Researcher: The target is an antitoxin Xre/MbcA/ParS-like toxin-binding domain-containing protein from Pseudomonadota: MRLVSTDYRPVEYHKDIDAFVLSVGSAAPMALVETERAGVSSRFVKQLPVRMHIPATRLYTMMGIPKATIEKKAAANQSLTGMAGKSALGLARLLGIAQSIVANSTSPEARGFDAVAWLGQWLDSPQPALGGRKPGDLIDTPTGVDVVARLLGALESGAYQ

The starting design is a 63-residue minibinder: MAEVLELVRKNSKLVRENPEEFVREAREEIEYRIKYGSEEDKEYYKPVLRDLFFMAIILLSRR

Co-folded model of the target and the binder:
Amino acid sequence: MRLVSTDYRPVEYHKDIDAFVLSVGSAAPMALVETERAGVSSRFVKQLPVRMHIPATRLYTMMGIPKATIEKKAAANQSLTGMAGKSALGLARLLGIAQSIVANSTSPEARGFDAVAWLGQWLDSPQPALGGRKPGDLIDTPTGVDVVARLLGALESGAYQ
Amino acid sequence: MAEVLELVRKNSKLVRENPEEFVREAREEIEYRIKYGSEEDKEYYKPVLRDLFFMAIILLSRR
């Protein structure tokens, strides 16, 4: 049920990466649309490399965002908008998918499993389903994010490609 | 992840019939390499173990 207002609110920035990713993963589709329009916090993106255990230059290359752009926006506490914002939101969506797989599991292996760090490793690993390409090489566009999201879903469903 | 998917493929009957046993056996083999292997083995197999844990979460959540 919608609220009385027809306004949709963007997913709110949270300095805790895991909290923001969880919010993105559970957000209504219209909230994601508004998040694309408002932009994604550059501070979220700047925090990701350490959290994902991946070199910053590698992550920024995956996203197709120049390091200087991220540094300038972060220093000014500004959001990434346009294609950079869409790429950042796309990555947050992938992180949310990985987190939900772990969070929805009751298996002992899920306890303490770091889905965010695992995704960092997985994005940089060649996949046979992609003809040996790395998923991280596809996420600089929204279409590429959708391909990678489908691949994560295929892992979950057992439909390996 | 390619390594874990290959193990699943080679052991597809066991994975279908007793995924817990598959995970246990695969984990033991990989952990042995990490514990007793060279530094090169440790570097190679630690990511493989993490991939196995993620796959285990998936396989065992279907129950």
């Amino acid at each position: 049920m919608r609220l009385v207002s027809t306004d949709y609110r963007p997913v709110e920035y949270h300095k805790d990466i895991d909290a923001f990713v969880l919010s993105v993963g559970s957000a209504a589709p219209m909230a994601l649309v508004e998040t694309e329009r408002a932009g994604v916090s550059s501070r979220f993106v700047k925090q990701l490399p350490v959290r994902m255990h991946i070199p910053a230059t590698r992550l920024y290359t995956m996203m197709g965002i120049p390091k200087a752009t991220i540094e300038k926006k972060a220093a000014a506490n500004q959001s990434l908008t346009g294609m950079a914002g869409k790429s950042a939101l796309g990555l947050a969506r992938l992180l949310g998918i990985a987190q939900s797989i772990v969070a929805n599991s009751t298996s002992p292996e899920a306890r303490g499993f770091d889905a965010v760090a695992w995704l960092g490793q997985w994005l940089d690993s060649p996949q046979p389903a992609l003809g040996g390409r790395k998923p991280g090489d596809l996420i600089d566009t929204p279409t590429g994010v959708d391909v990678v999201a489908r691949l994560l879903g295929a892992l979950e469903s057992g439909a390996y490609q | 992840m390619a390594e874990v998917l290959e193990l699943v493929r080679k052991n597809s009957k066991l994975v279908r019939e007793n995924p817990e046993e598959f995970v246990r056996e695969a984990r033991e083999e990989i952990e042995y390499r990490i514990k007793y292997g060279s530094e090169e083995d440790k570097e190679y197999y630690k990511p493989v173990l993490r991939d196995l844990f993620f796959m285990a979460i998936i396989l065992l959540s279907r129950r």

How does it sit?

Modeller: All structures and outcomes here are computed predictions, not measurements. Binder helix 3 lays F54 and I57 against target I101, V102 and F113, while helix 1 reaches target L155 and Y160. Throughout, residues numbered above 63 are the target's and the rest are the binder's.

Researcher: D51 hydrogen-bonds to W118 and Q121. What happens to predicted binding with D51→F?

Modeller: It decreases sharply, leaving no reliable pose. Phenylalanine cannot make those hydrogen bonds, which probably anchor helix 3. The starting design remains the incumbent, our best so far and the base for each variant.

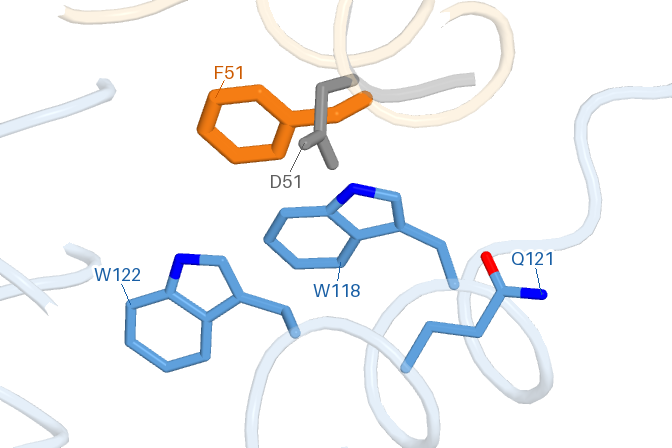
D51→F near target W118 and Q121, with the old side chain gray, the new one orange and target residues blue. Throughout, dashed lines are the polar contacts of just the one model drawn; the discussion ignores those that don't recur across predictions.

Researcher: F54 nestles among I101, V102, F113 and W118. Would the F54→R variant be expected to bind less well?

Modeller: Yes, far less well, and its placement is uncertain. Burying a charge in this hydrophobic pocket is likely costly.

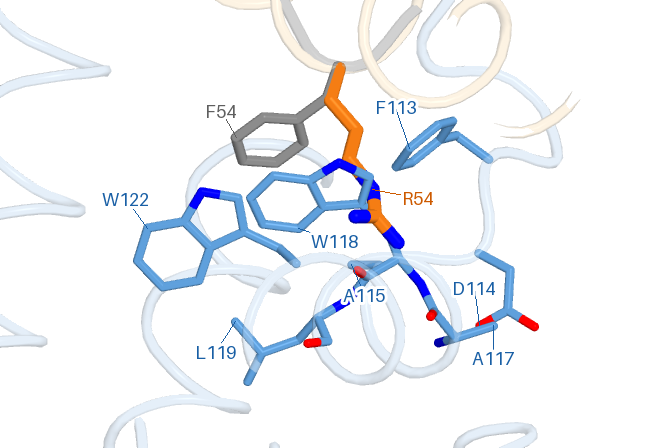
F54→R, overlaid on the earlier pose, near target F113 and W118.

Researcher: F54→Q, in the same pocket: keep or toss?

Modeller: Toss; predicted binding worsens greatly, with no dependable pose. Glutamine is neutral, so the pocket seems to need nonpolar bulk beyond a mere absence of charge.

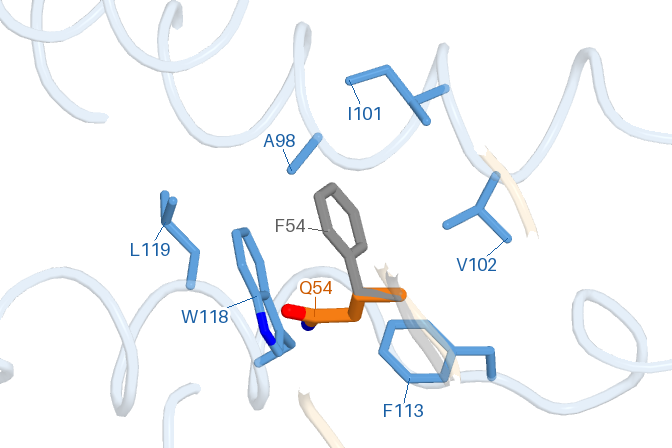
F54→Q, overlaid on the earlier pose, near target I101, V102, F113 and W118.

Researcher: I57 contacts I101, V102, E109, A110 and F113, while L60 grazes S107 and E109. Is I57→E/L60→F an improvement?

Modeller: No, a large predicted regression, without a convincing complex. Glutamate probably dislikes both the nonpolar neighbours and the negative E109, though either replacement could contribute.

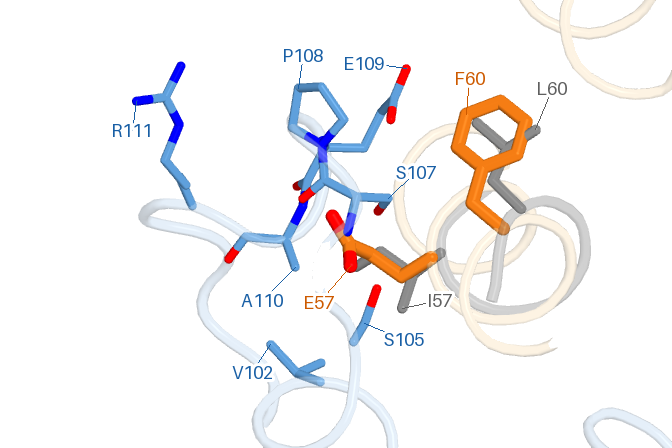
I57→E/L60→F, overlaid on the earlier pose, near target V102, S107 and E109.

Researcher: P47, in helix 3, touches Q121 and hydrogen-bonds to it through the backbone. What happens to modelled affinity with P47→K?

Modeller: It rises, making this the incumbent. K47 keeps both contacts, while R50 leaves A117 and W118 to bond with Q121. Removing proline may relax the helix and allow that shift.

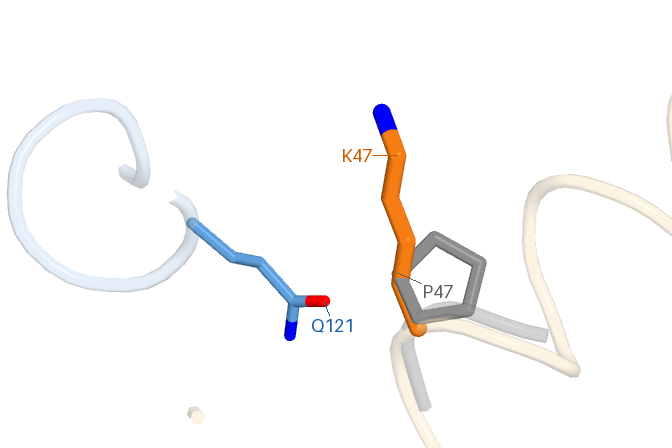
P47→K beside target Q121.

Researcher: L5 rests against L155 and Y160, and I58 against L155 and E156. Would L5→F/I58→T strengthen the predicted grip?

Modeller: No, it weakens greatly, and no pose is trustworthy. Phenylalanine may crowd helix 1 while threonine offers less nonpolar surface, but this pair cannot separate those effects.

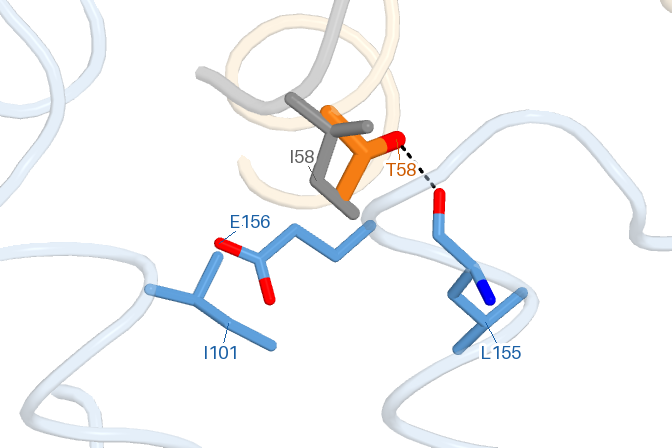
I58→T near target I101, L155 and E156.

Researcher: R62, in the tail, hydrogen-bonds to the backbone of E156. Suppose I introduce R62→L?

Modeller: Predicted binding decreases. Leucine only brushes E156, and M1 loses a contact with W118. The missing hydrogen bond is a plausible cause.

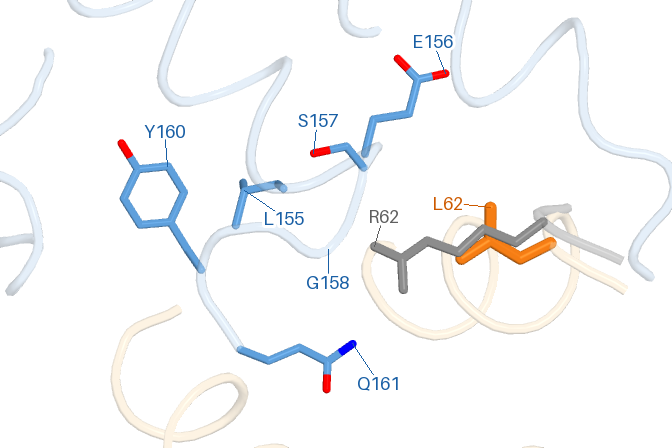
R62→L near target E156.

Researcher: M55, in helix 3, leans on Y160. Would M55→F bind less well than the incumbent in the model?

Modeller: No, about as well, so M55 stays. Phenylalanine also meets Y160, suggesting that either large nonpolar side chain serves.

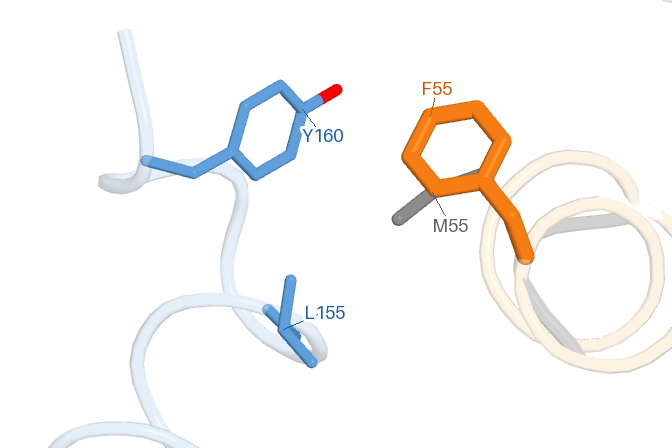
M55→F beside target L155 and Y160.

Researcher: R50 bonds to Q121, and A56 touches E109. Keep or toss R50→Y/A56→K?

Modeller: Either; predicted binding is about level, so the incumbent stands. Y50 contacts F113, A117, W118 and Q121 and bonds to the backbones of D114 and W118. K56 forms a salt bridge with E109, but I57 loses I101. That loss, or the cost of stripping water from polar groups, may offset the gains.

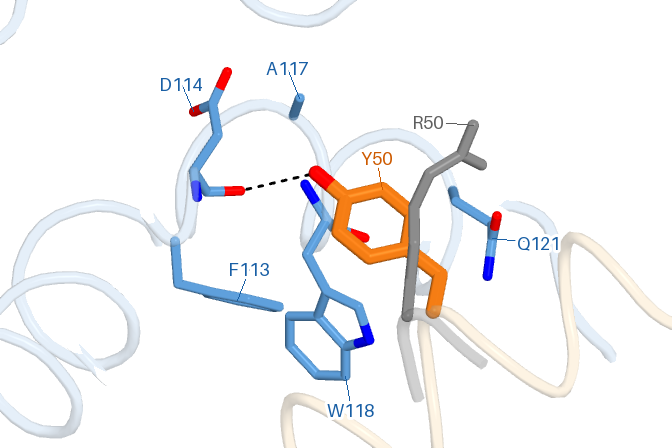
R50→Y among target F113, D114, A117, W118 and Q121.

Researcher: V8, in helix 1, skims Y160 and Q161, and S61, in the tail, hydrogen-bonds to S105. Does V8→M/S61→N improve predicted binding?

Modeller: Yes, and it becomes the incumbent. M8 only grazes Y160, while N61 lies against S105 and bonds to the backbone of T106. M55 gains L155, I58 gains I101 and the backbone of I57 bonds to S105, although R62 releases E156. Asparagine's longer reach may help seat helix 3, but neither replacement can be credited alone.

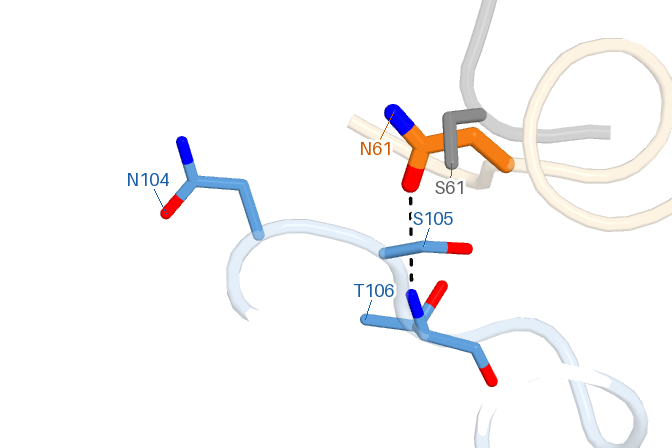
S61→N beside target N104, S105 and T106.

Researcher: M55 now sits against L155. What does M55→G do to computed affinity?

Modeller: It falls steeply. Glycine makes no lasting contact, and the M1–W118, I57–S105 and I58–I101 interactions disappear. It probably both leaves a gap and loosens the helix.

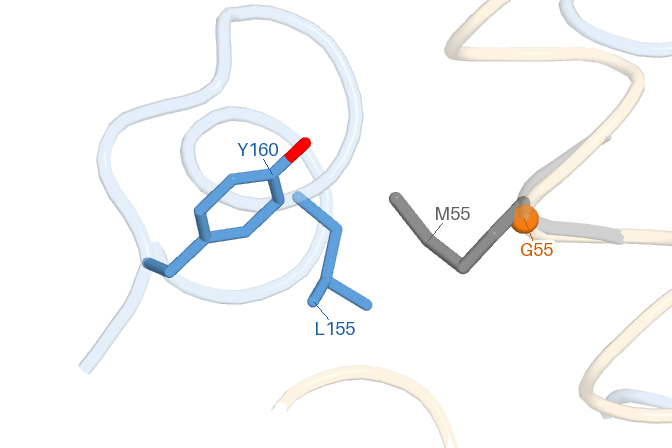
M55→G near target L155 and Y160.

Researcher: R50 still bonds to Q121, while R62 has no stable partner. Would R50→M/R62→K strengthen the modelled grip?

Modeller: Yes, and both carry forward. M50 spreads across F113, A117, W118 and Q121, the backbone of K62 bonds to T106, and M55 regains Y160. Flexible, nonpolar methionine plausibly suits that aromatic patch, though either replacement may be responsible.

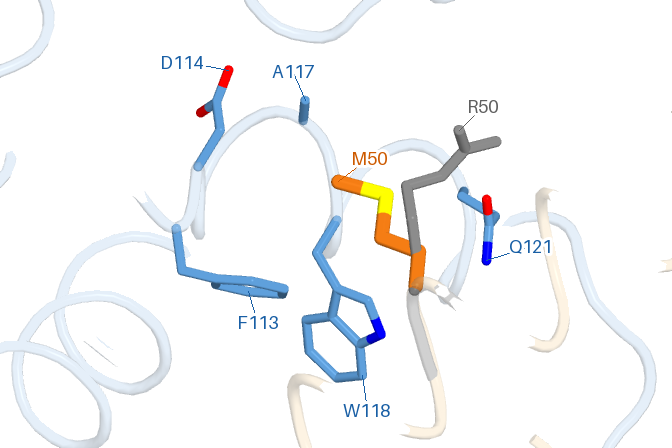
R50→M among target F113, A117, W118 and Q121.

Researcher: L5 meets L155 and Y160, and I58 meets I101, L155 and E156. What happens with L5→F/I58→A?

Modeller: Predicted binding decreases greatly. F5 retains only Y160, and A58 only E156. F53 gains E109 and F54 gains L155, but M50 loses F113, and the I57–S105 and N61–T106 bonds break. Adding bulk at one site and removing it at the other may tilt the binder.

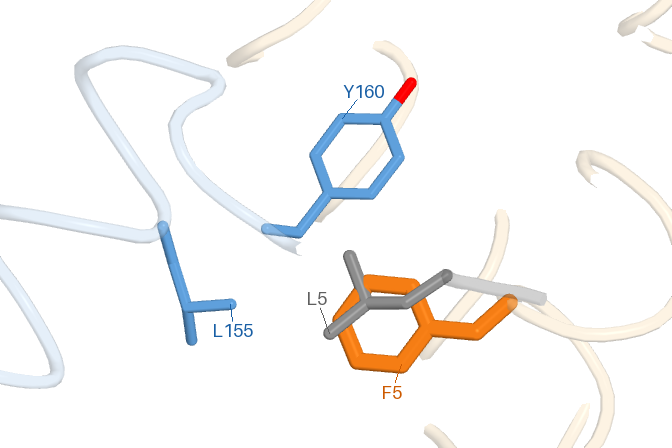
L5→F beside target L155 and Y160.

Researcher: With L5 against L155 and Y160, and F54 in its pocket, would L5→M/F54→P be expected to bind less well?

Modeller: Yes, far less well, with no credible pose. Proline removes the aromatic ring and probably distorts helix 3. The effect of M5 is unresolved.

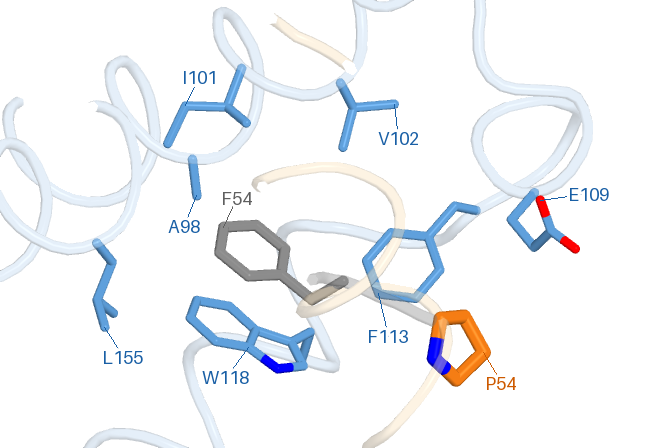
F54→P near target I101, V102, F113 and W118.

Researcher: I57 touches V102, E109, A110 and F113 and bonds to S105, while I58 touches I101, L155 and E156. Keep or toss I57→V/I58→Y?

Modeller: Toss; modelled binding is much worse, and the docking is uncertain. Valine may underfill one site, or tyrosine overfill the other.

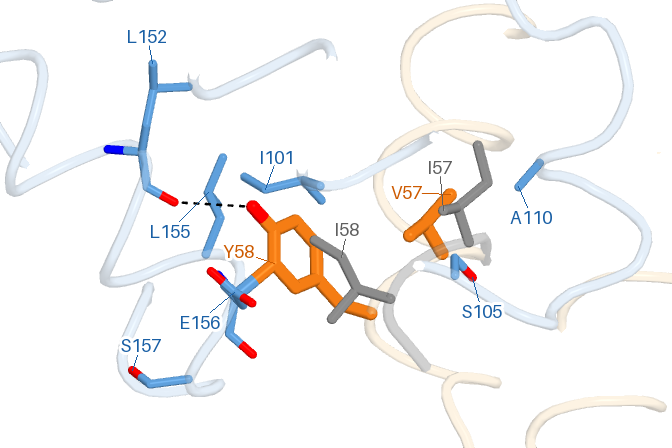
I57→V/I58→Y near target I101, S105, L155 and E156.

Researcher: L60 lightly brushes S107 and E109. Is L60→F alone an improvement?

Modeller: No, a predicted regression. The ring presses on both, but M55 loses L155, and the bonds from I57 to S105 and from N61 to the backbone of T106 vanish. Extra bulk may push the helix end off that target loop.

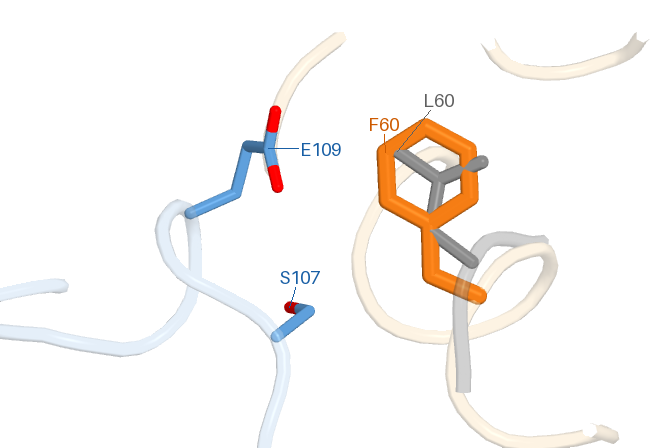
L60→F beside target S107 and E109.

Researcher: I57 lies by V102 and F113, and L60 at the rim by S107. What happens to predicted affinity with I57→R/L60→P?

Modeller: It plunges, and the binder cannot be placed reliably. A buried charge, a disrupted helix end or both could explain it.

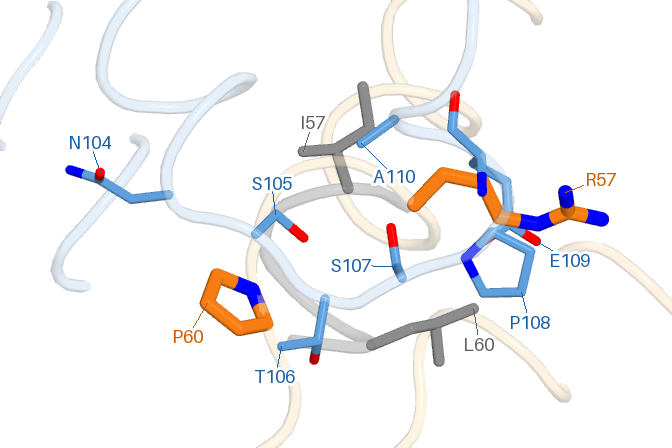
I57→R/L60→P, overlaid on the earlier pose, near target S105, S107, E109 and A110.

Researcher: Would L5→F alone, where leucine meets L155 and Y160, strengthen the predicted grip?

Modeller: No, it weakens greatly. F5 reaches both partners, but M1 loses L155, A2 loses P128 and M50 loses A117. The rigid ring may displace helix 1, and could account for much of the loss in both earlier pairs containing it.

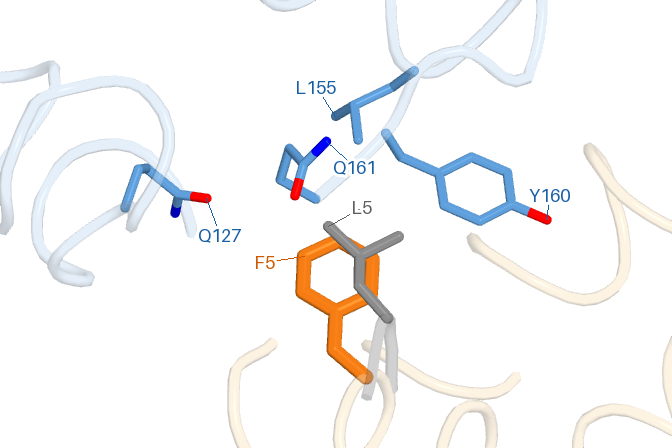
L5→F near target Q127, L155, Y160 and Q161.

Researcher: Which design is best overall?

Modeller: The one carrying V8→M/P47→K/R50→M/S61→N/R62→K, predicted to bind far better than the start, with a confidently modelled interface: MAEVLELMRKNSKLVRENPEEFVREAREEIEYRIKYGSEEDKEYYKKVLMDLFFMAIILLNKR

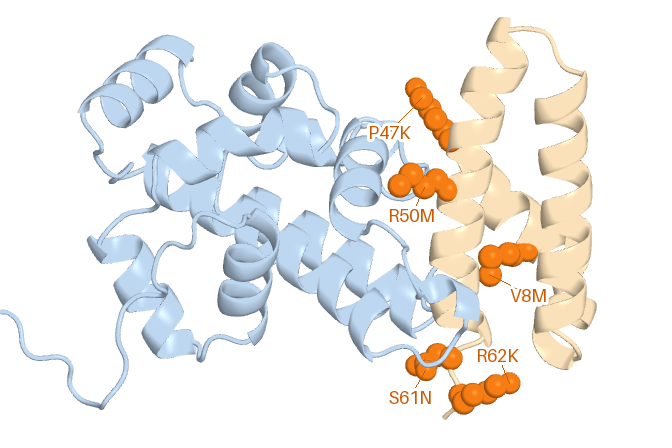
The final complex, with the target pale blue, the binder pale orange and side chains changed from the start as orange spheres.

Researcher: What does this target want from a binder?

Modeller: The predictions favor a closely fitted nonpolar core: aromatic F54 among I101, V102, F113 and W118, flanked by isoleucines at 57 and 58. Against L155 and Y160, they favor leucine at 5 and a large hydrophobic side chain at 55.

Around that core, they favor D51 bonding to W118 and Q121, and lysine over proline at 47. Methionine at 50 on the aromatic patch and a polar N61/K62 tail along S105 and T106 also look useful, though each arrives with another replacement.

They disfavor polar or charged residues in the core, glycine or proline within helix 3, and phenylalanine at 5, 51 or 60. A new contact seems worth little if it disturbs those already holding the interface.